Scientist: A loop methionine sits at the centre of this site on endoribonuclease YbeY from Alphaproteobacteria, between two helices of a 66-residue minibinder.

The target is: MIHVELTCEEPWDDSADWEKLTLAAARAAVSRTPHGELLTTPAHVEVSVRLTSDDEVHALNLKYRGKDKSTNVLSFPMVQPDLIDTVTQNSDDGEVLLGDIVLAHGVCVAEAAERGITVEQHLSHLMVHGTLHLLGYNHGTDEEGDAMEEIERAALSDLGIADPYLIREE

The starting binder is: QDEERDIRIIIRAYKLARRLRRDGGDREEVWDALQELLRQTGSPYVREIVRRYMKMAFEEFEVSDF

Modelled complex:
């Protein structure tokens, strides 16, 4: 089954049940992909989630992507997409790490405010997006981006969150 | 069987890389173990999988943002 291993660092606080929220978002994302069996497998399938500072995400973005700036979310896949079934079916210790998702507090808060949504809603979207990256979804082409966005819309709808891609500027 | 051996190679490569990410450890030791796995298969597909984990062991991650 899908589990979230949450690490919550400052400046994230206890204002919401972040563990419940990130778990629900990860499961919603998986349920809308061909990997729905991860929700029912007896294997312990883990998504490692780190809620942290802009400074930590900045350092990671520079180290791993060469970008000297923070961003909202970074995803670090552990299992190659073609291997997800092989690893989950053949792991003899019953444990599968899909990868790590790391989220920056200040960027998330600023983006939520800009979009007129709650931090909880925005974090749920970023979690869905990050989980899809761990499963091998990308947006390198317009077709890939459209396919990924359709899954995101469906997962967020299951969570009761409005379509983030229909926000209009006036 | 070649298929069973190749599956064991894939699982071992994954577990070596997972150990580095979870626990840390000696990157050169993991690299050497992954190099030995390459010698155990002729499958181009499995060899590519092992090489991707070798890159990961030296922090050449495929990292995505939003």
């Amino acid at each position: 089954m899908i589990h979230v291993e949450l690490t919550c660092e400052e400046p994230w606080d206890d204002s919401a049940d972040w563990e419940k929220l990130t778990l629900a978002a990860a499961r919603a994302a998986v349920s809308r992909t061909p990997h729905g069996e991860l929700l029912t497998t007896p294997a312990h399938v883990e998504v490692s989630v780190r809620l942290t500072s802009d400074d930590e995400v900045h350092a990671l973005n520079l180290k791993y992507r060469g970008k000297d700036k923070s961003t909202n979310v970074l995803s670090f896949p552990m299992v190659q997409p073609d291997l997800i079934d092989t690893v989950t079916q053949n792991s003899d210790d019953g444990e599968v790490l899909l990868g790590d998702i790391v989220l920056a507090h200040g960027v998330c808060v600023a983006e939520a405010a800009e979009r007129g949504i709650t931090v909880e809603q925005h974090l749920s979207h970023l979690m869905v997006h990050g989980t899809l990256h761990l499963l091998g979804y990308n947006h390198g082409t317009d077709e890939e981006g459209d396919a990924m966005e359709e899954i995101e819309r469906a997962a967020l709808s299951d969570l009761g969150i409005a379509d983030p891609y229909l926000i209009r500027e006036e | 069987q070649d298929e069973e051996r190749d599956i064991r190679i894939i699982i071992r490569a994954y577990k070596l890389a997972r150990r580095l990410r979870r626990d840390g450890g000696d990157r050169e030791e993991v690299w050497d173990a992954l190099q030995e796995l390459l010698r155990q298969t002729g499958s181009p597909y499995v060899r590519e999988i092992v090489r991707r984990y070798m890159k990961m062991a030296f922090e050449e991650f495929e990292v995505s943002d939003f």

Colleague: Every structure and outcome here is predicted from modelled complexes, with nothing measured. Each trial edits the parent sequence, the best binder so far.

Scientist: Do Arg22 to His, Glu62 to Gln and Phe66 to Trp give the target a stronger partner?

Colleague: No, a weaker one is predicted. His22 trades salt bridges with target Glu46 and Glu95 for a hydrogen bond to Asp100, and binder Tyr53 leaves target Met78. Either change might contribute.

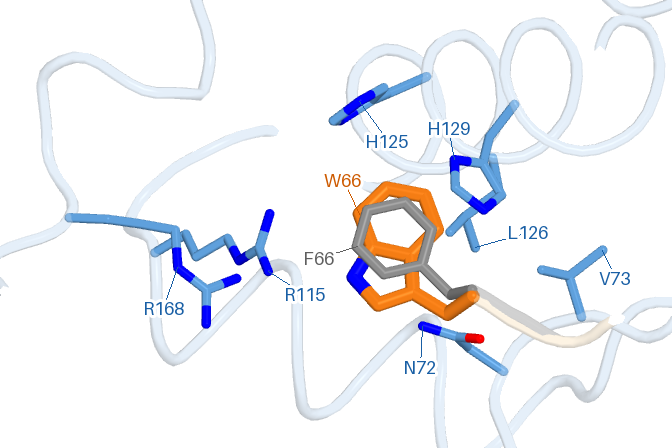
Phe66 to Trp beside target His125 and His129, with the old side chain gray, the new orange and target residues blue. Throughout, dashed lines are the polar contacts of just the one model drawn; only those that persist from model to model count as bonds in the text.

Scientist: Do Ile7 to Tyr and Tyr14 to Asp leave the target bound more firmly?

Colleague: No, far less firmly in the model. Tyr14 lies against target Met78, Val79 and Val87 and hydrogen-bonds to Leu97's backbone. Aspartate keeps only Val87, and its charge probably suits this greasy patch poorly.

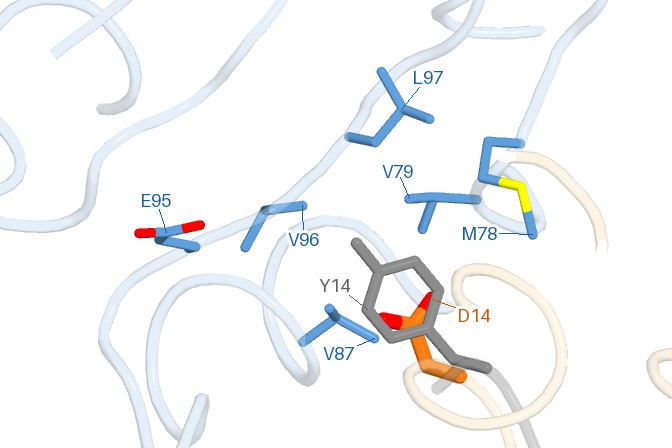
Tyr14 to Asp beside target Met78, Val87 and Leu97.

Scientist: What follows from Asp23 to Tyr, Ile49 to Val and Phe66 to Asn?

Colleague: Enhanced predicted binding, so all three carry forward. Val49 keeps target Leu83 and adds a backbone hydrogen bond to Gln80, which may help. Tyr23 has no lasting contact, and Asn66 gives up phenylalanine's packing.

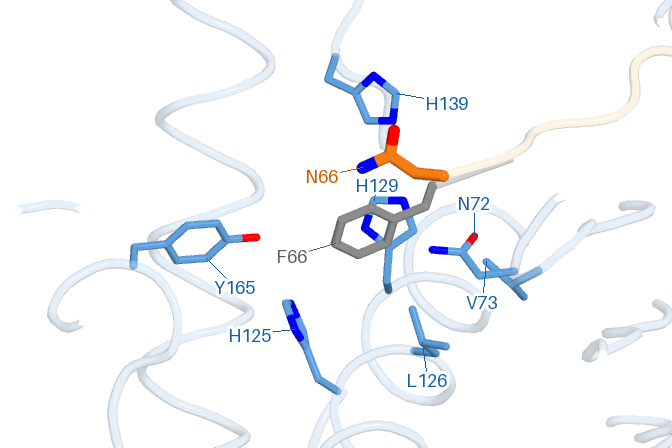
Phe66 to Asn beside target Asn72 and His129.

Scientist: Is Ile7 to Asn with Tyr53 to Pro worth pursuing?

Colleague: No, predicted binding is far worse, with no reliable placement. Proline cannot supply tyrosine's hydrogen bond to the target's Met78 backbone and may disrupt the third helix.

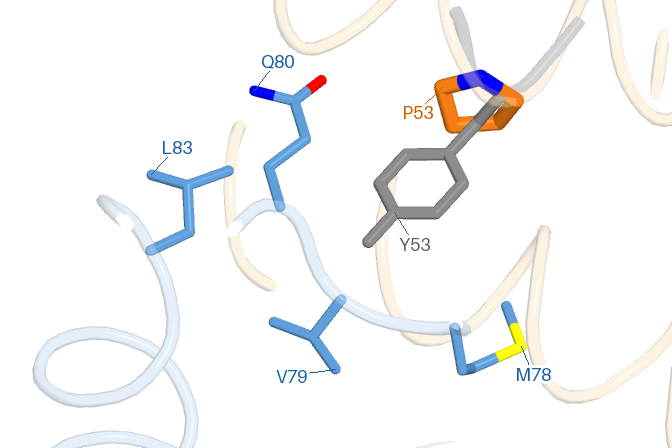
Tyr53 to Pro beside target Met78 and Gln80.

Scientist: Do Tyr14 to Trp, Lys15 to Thr, Arg18 to Pro and Val49 to Leu improve binding, or are they a liability?

Colleague: They're a large predicted liability, leaving the pose uncertain. The charges that pair with target Asp92 and Asp93 disappear, and proline may break the first helix.

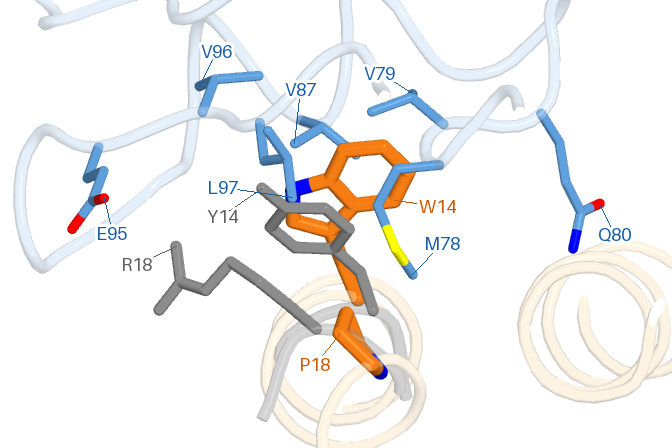
Tyr14 to Trp and Arg18 to Pro, overlaid on the parent pose beside target Val87 and Glu95.

Scientist: Do Val49 to Leu, Arg52 to Gln and Phe61 to Leu favour binding or disfavour it?

Colleague: They disfavour it in the prediction. Leu49 loses the backbone hydrogen bond to target Gln80, but Gln52 bonds there instead and Leu61 keeps its partners, so the contacts offer no clear explanation.

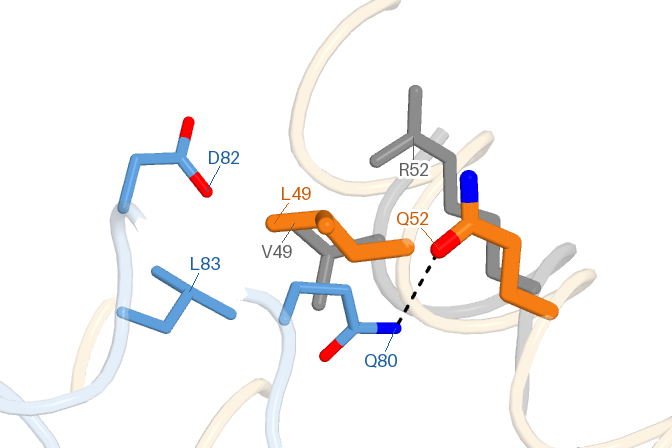
Val49 to Leu and Arg52 to Gln beside target Gln80 and Leu83.

Scientist: Would Arg21 to Leu with Tyr53 to Phe make a stronger partner?

Colleague: No, a weaker one is expected. Leu21 still touches target Met78 but loses the Asp100 salt bridge and hydrogen bonds to the Phe76 and Pro77 backbone. Phe53 lacks the hydroxyl for Met78's backbone. These polar links probably matter.

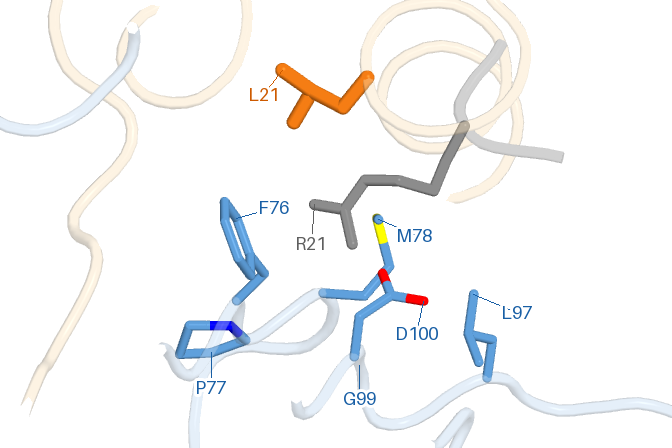
Arg21 to Leu beside target Met78 and Asp100.

Scientist: Is the target held more firmly with Ile7 to Phe, Ile11 to Val, Arg21 to Glu and Arg22 to Pro?

Colleague: No, far less firmly by prediction. Salt bridges to target Glu46, Glu95 and Asp100 vanish and the binder shifts, plausibly through charge repulsion and a proline-distorted helix.

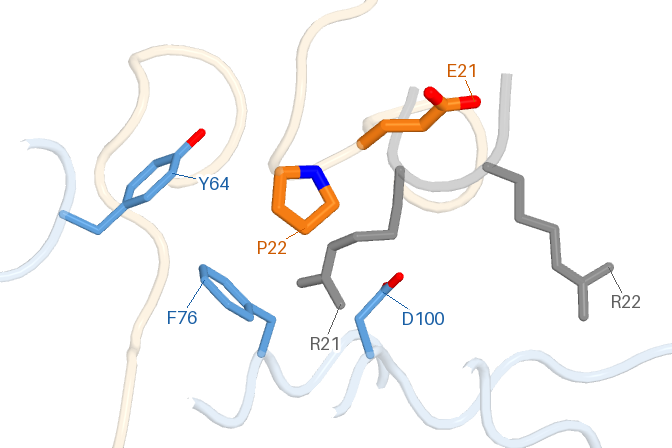
Arg22 to Pro and Arg21 to Glu beside target Tyr64 and Asp100, with the parent overlaid on the new pose.

Scientist: What is the consequence of Arg52 to Gln, Val63 to Glu and Ser64 to Ala?

Colleague: Essentially unaltered predicted binding, so the parent sequence stays. The tail loses packing around target Leu74 and a backbone hydrogen bond to Ser75, suggesting those contacts are dispensable.

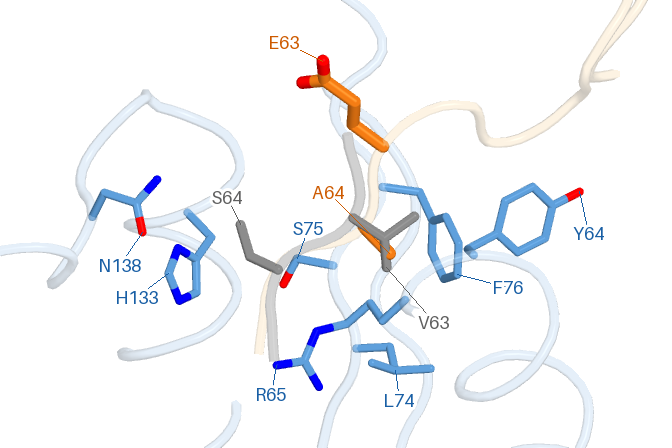
Val63 to Glu and Ser64 to Ala beside target Leu74 and Ser75.

Scientist: Are Tyr14 to Trp, Arg22 to Ile, Tyr53 to Leu and Ser64 to Val worth taking further?

Colleague: No, modelled binding is far worse, without a trustworthy pose. Tryptophan may crowd the patch around target Val87, while Leu53 cannot reproduce tyrosine's hydrogen bond.

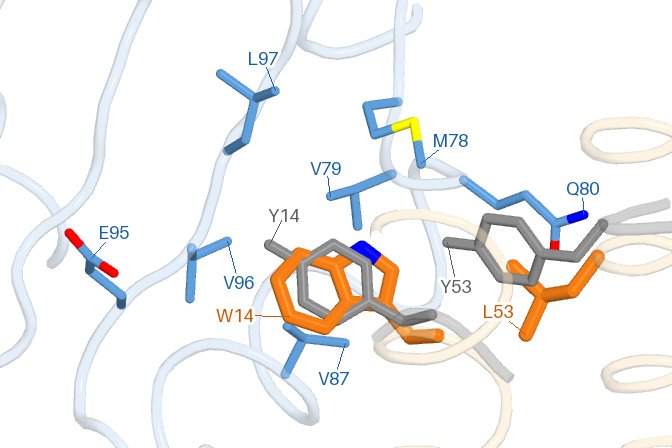
Tyr14 to Trp and Tyr53 to Leu beside target Met78 and Val87.

Scientist: Is Arg22 to Lys with Ser64 to Arg an improvement or a liability?

Colleague: It improves predicted binding, and both edits are kept. Lys22 preserves the salt bridges to target Glu46 and Glu95, and Arg64 keeps serine's contacts. Binder Tyr14 regains target Met78, but little else explains the gain.

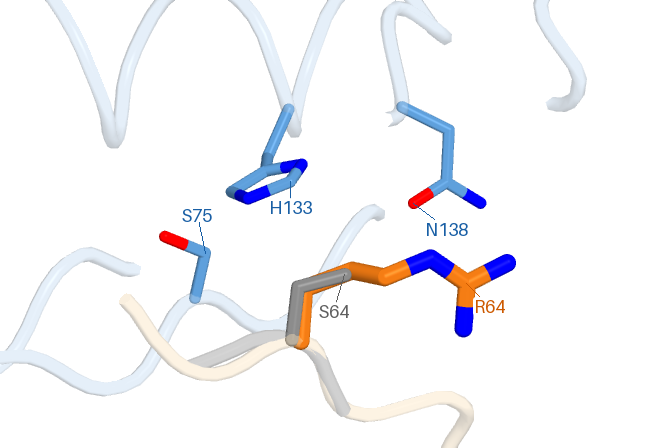
Ser64 to Arg beside target Ser75 and His133.

Scientist: Do Arg21 to Val, Phe61 to Met and Glu62 to Ile favour binding?

Colleague: They're predicted to disfavour it. Met61 keeps its partners and Ile62 gains target Pro77, but Val21 retains only Met78. Losing arginine's salt bridge and hydrogen bonds is a likely cost.

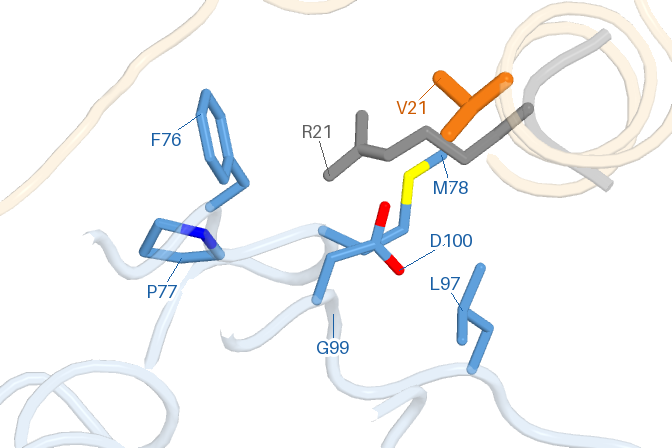
Arg21 to Val beside target Met78 and Asp100.

Scientist: Do Ile11 to Val, Phe58 to Arg and Asp65 to Gly yield a stronger partner?

Colleague: Yes, a stronger one in the model, and it becomes the parent sequence. Gly65 loses the salt bridge to target Arg65 but adds a backbone hydrogen bond to His139. Val11 loses target Val87 and Arg58 has no steady partner, so the cause is unclear.

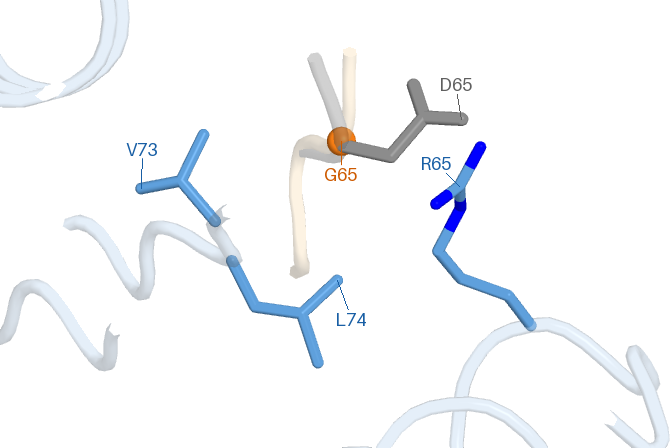
Asp65 to Gly beside target Arg65 and Leu74.

Scientist: Do Glu28 to Arg, Tyr45 to Arg, Arg52 to Trp and Phe61 to Pro hold the target more firmly?

Colleague: Yes, more firmly as computed, and all four carry forward. Trp52 spreads across target Pro77 through Gln80, where arginine reaches only Gln80, and Arg45 forms a salt bridge with target Asp82. Both may help. Pro61 keeps phenylalanine's partners, while Arg28 has none.

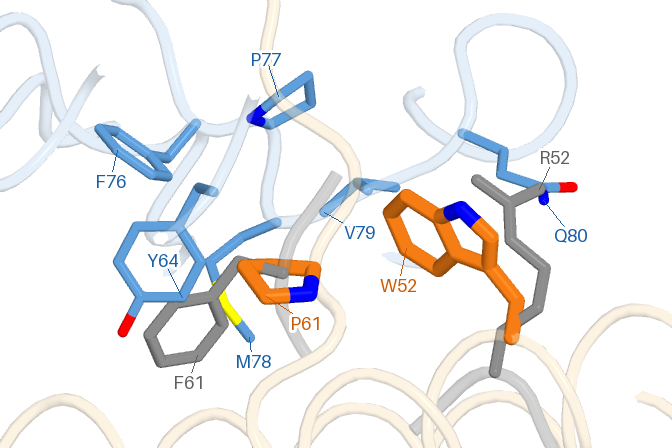
Arg52 to Trp and Phe61 to Pro beside target Tyr64, Phe76 and Met78.

Scientist: How would you summarise Val11 to Tyr, Tyr14 to Phe and Asn66 to Ser?

Colleague: Predicted binding is about unaltered, so none is kept. Phe14 loses the hydrogen bond to target Leu97 but still covers the hydrophobic patch. New bonds from Tyr11 to target Asp92 may compensate.

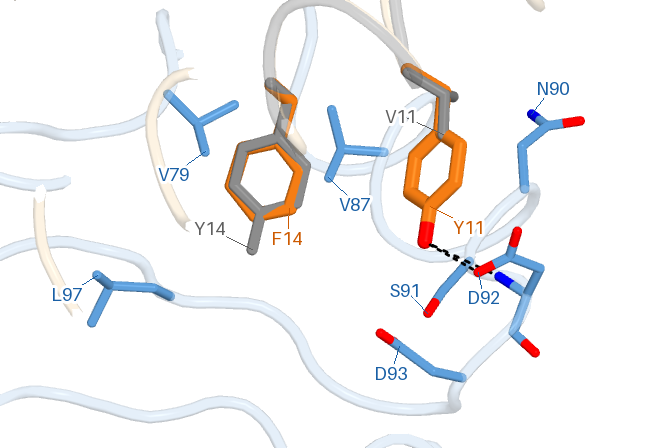
Tyr14 to Phe and Val11 to Tyr beside target Val87 and Asp92.

Scientist: Do Arg18 to Tyr, Arg21 to Met and Pro61 to Met merit pursuing?

Colleague: No, expected binding is worse. Salt bridges from the arginines to target Asp93 and Asp100 go, and Met61 loses target Phe76. Neutral side chains probably match those acids less well.

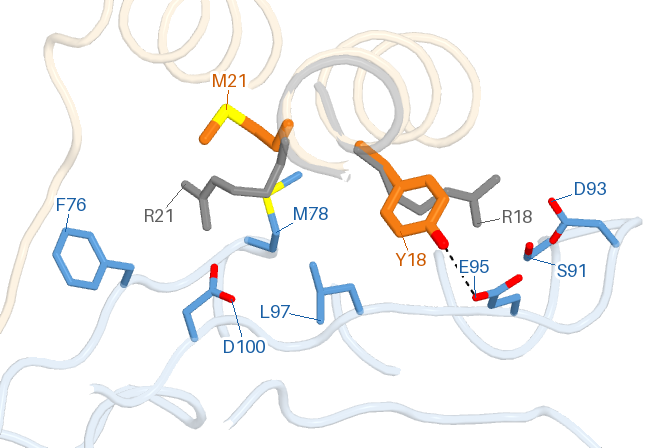
Arg18 to Tyr and Arg21 to Met beside target Asp93 and Asp100.

Scientist: Are Ile10 to Gln, Tyr14 to Arg, Ala17 to Ile and Arg18 to Lys a help or a liability?

Colleague: A large predicted liability, with no dependable pose. Polar side chains replace those resting on target Leu83 and Val87, probably spoiling the hydrophobic fit.

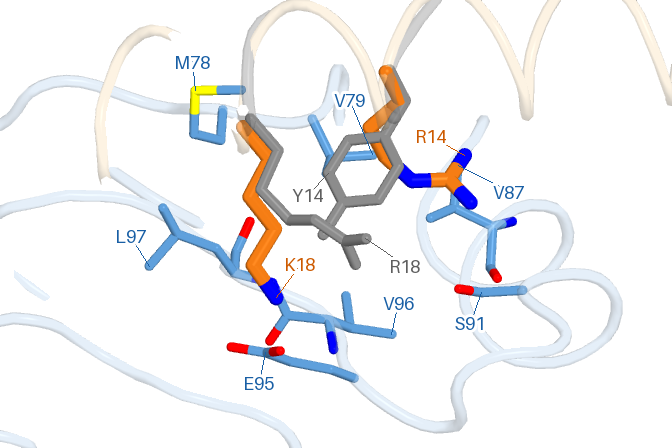
Tyr14 to Arg and Arg18 to Lys, overlaid on the parent pose beside target Val87 and Glu95.

Scientist: Does Tyr14 to His with Lys22 to Leu favour binding or disfavour it?

Colleague: Neither, the prediction suggests, so the parent sequence stands. His14 hydrogen-bonds to the target backbone at Met78 and Leu97. Leu22 loses both salt bridges, which seem either dispensable or offset.

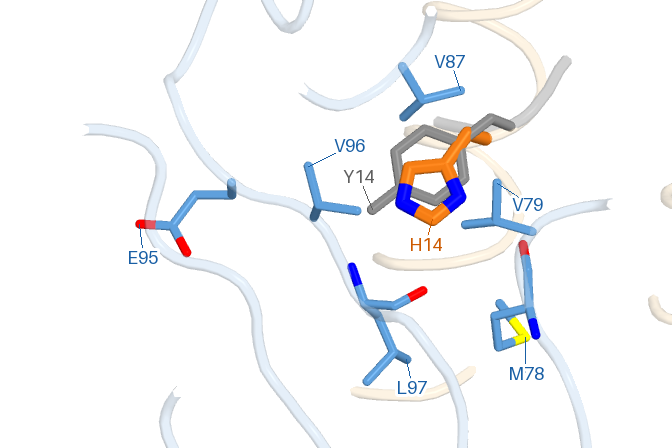
Tyr14 to His beside target Met78 and Leu97.

Scientist: Would Arg45 to Ala, Tyr53 to Leu and Glu62 to Asp give a stronger partner?

Colleague: No, a far weaker one is predicted. Ala45 loses target Gln80 and Asp82, and Leu53 only grazes target Met78. That probably loosens the third helix, despite Asp62 meeting target Pro77.

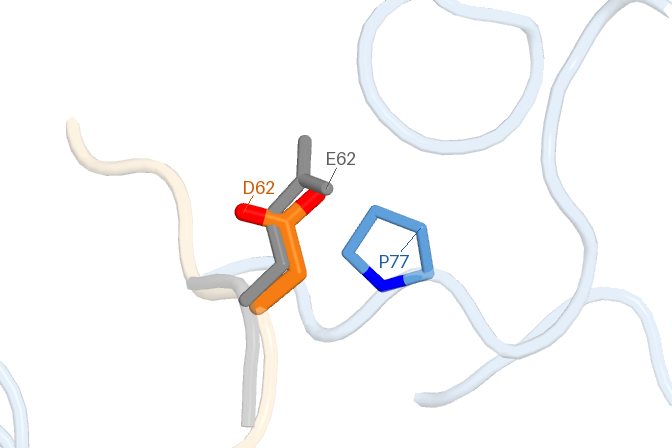
Glu62 to Asp beside target Pro77.

Scientist: Which design is best overall?

Colleague: The one that introduces Trp52, predicted to bind far better than the start: QDEERDIRIIVRAYKLARRLRKYGGDRREVWDALQELLRQTGSPRVREVVRWYMKMAREEPEVRGN

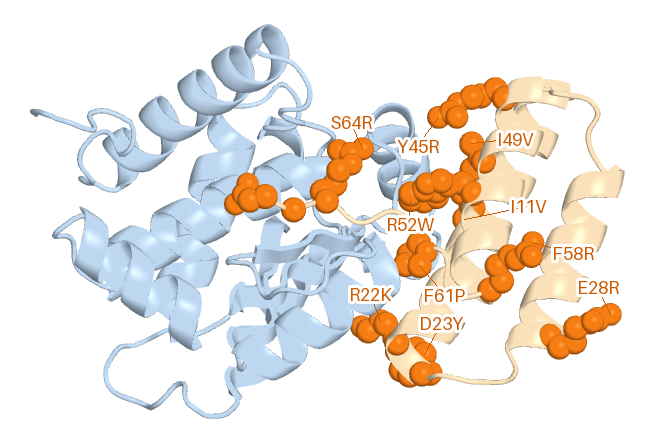
The whole final complex, with the target pale blue, the binder pale orange and side chains that differ from the start as orange spheres.

Scientist: What does this target want from a binder?

Colleague: The edits come in groups, so individual roles are inferred. On the first helix, the predictions favour a single aromatic ring at 14, against target Val87 and Leu97, and arginines at 18 and 21, facing target Asp93 and Asp100. On the third, they favour Arg45 beside target Asp82, Trp52 across the Met78 loop, and Tyr53 bonding to that loop's backbone. Binder position 22 and the tail seem more forgiving.

They disfavour proline within these helices, charge or tryptophan at 14, and replacing Arg18, Arg21 or Tyr53.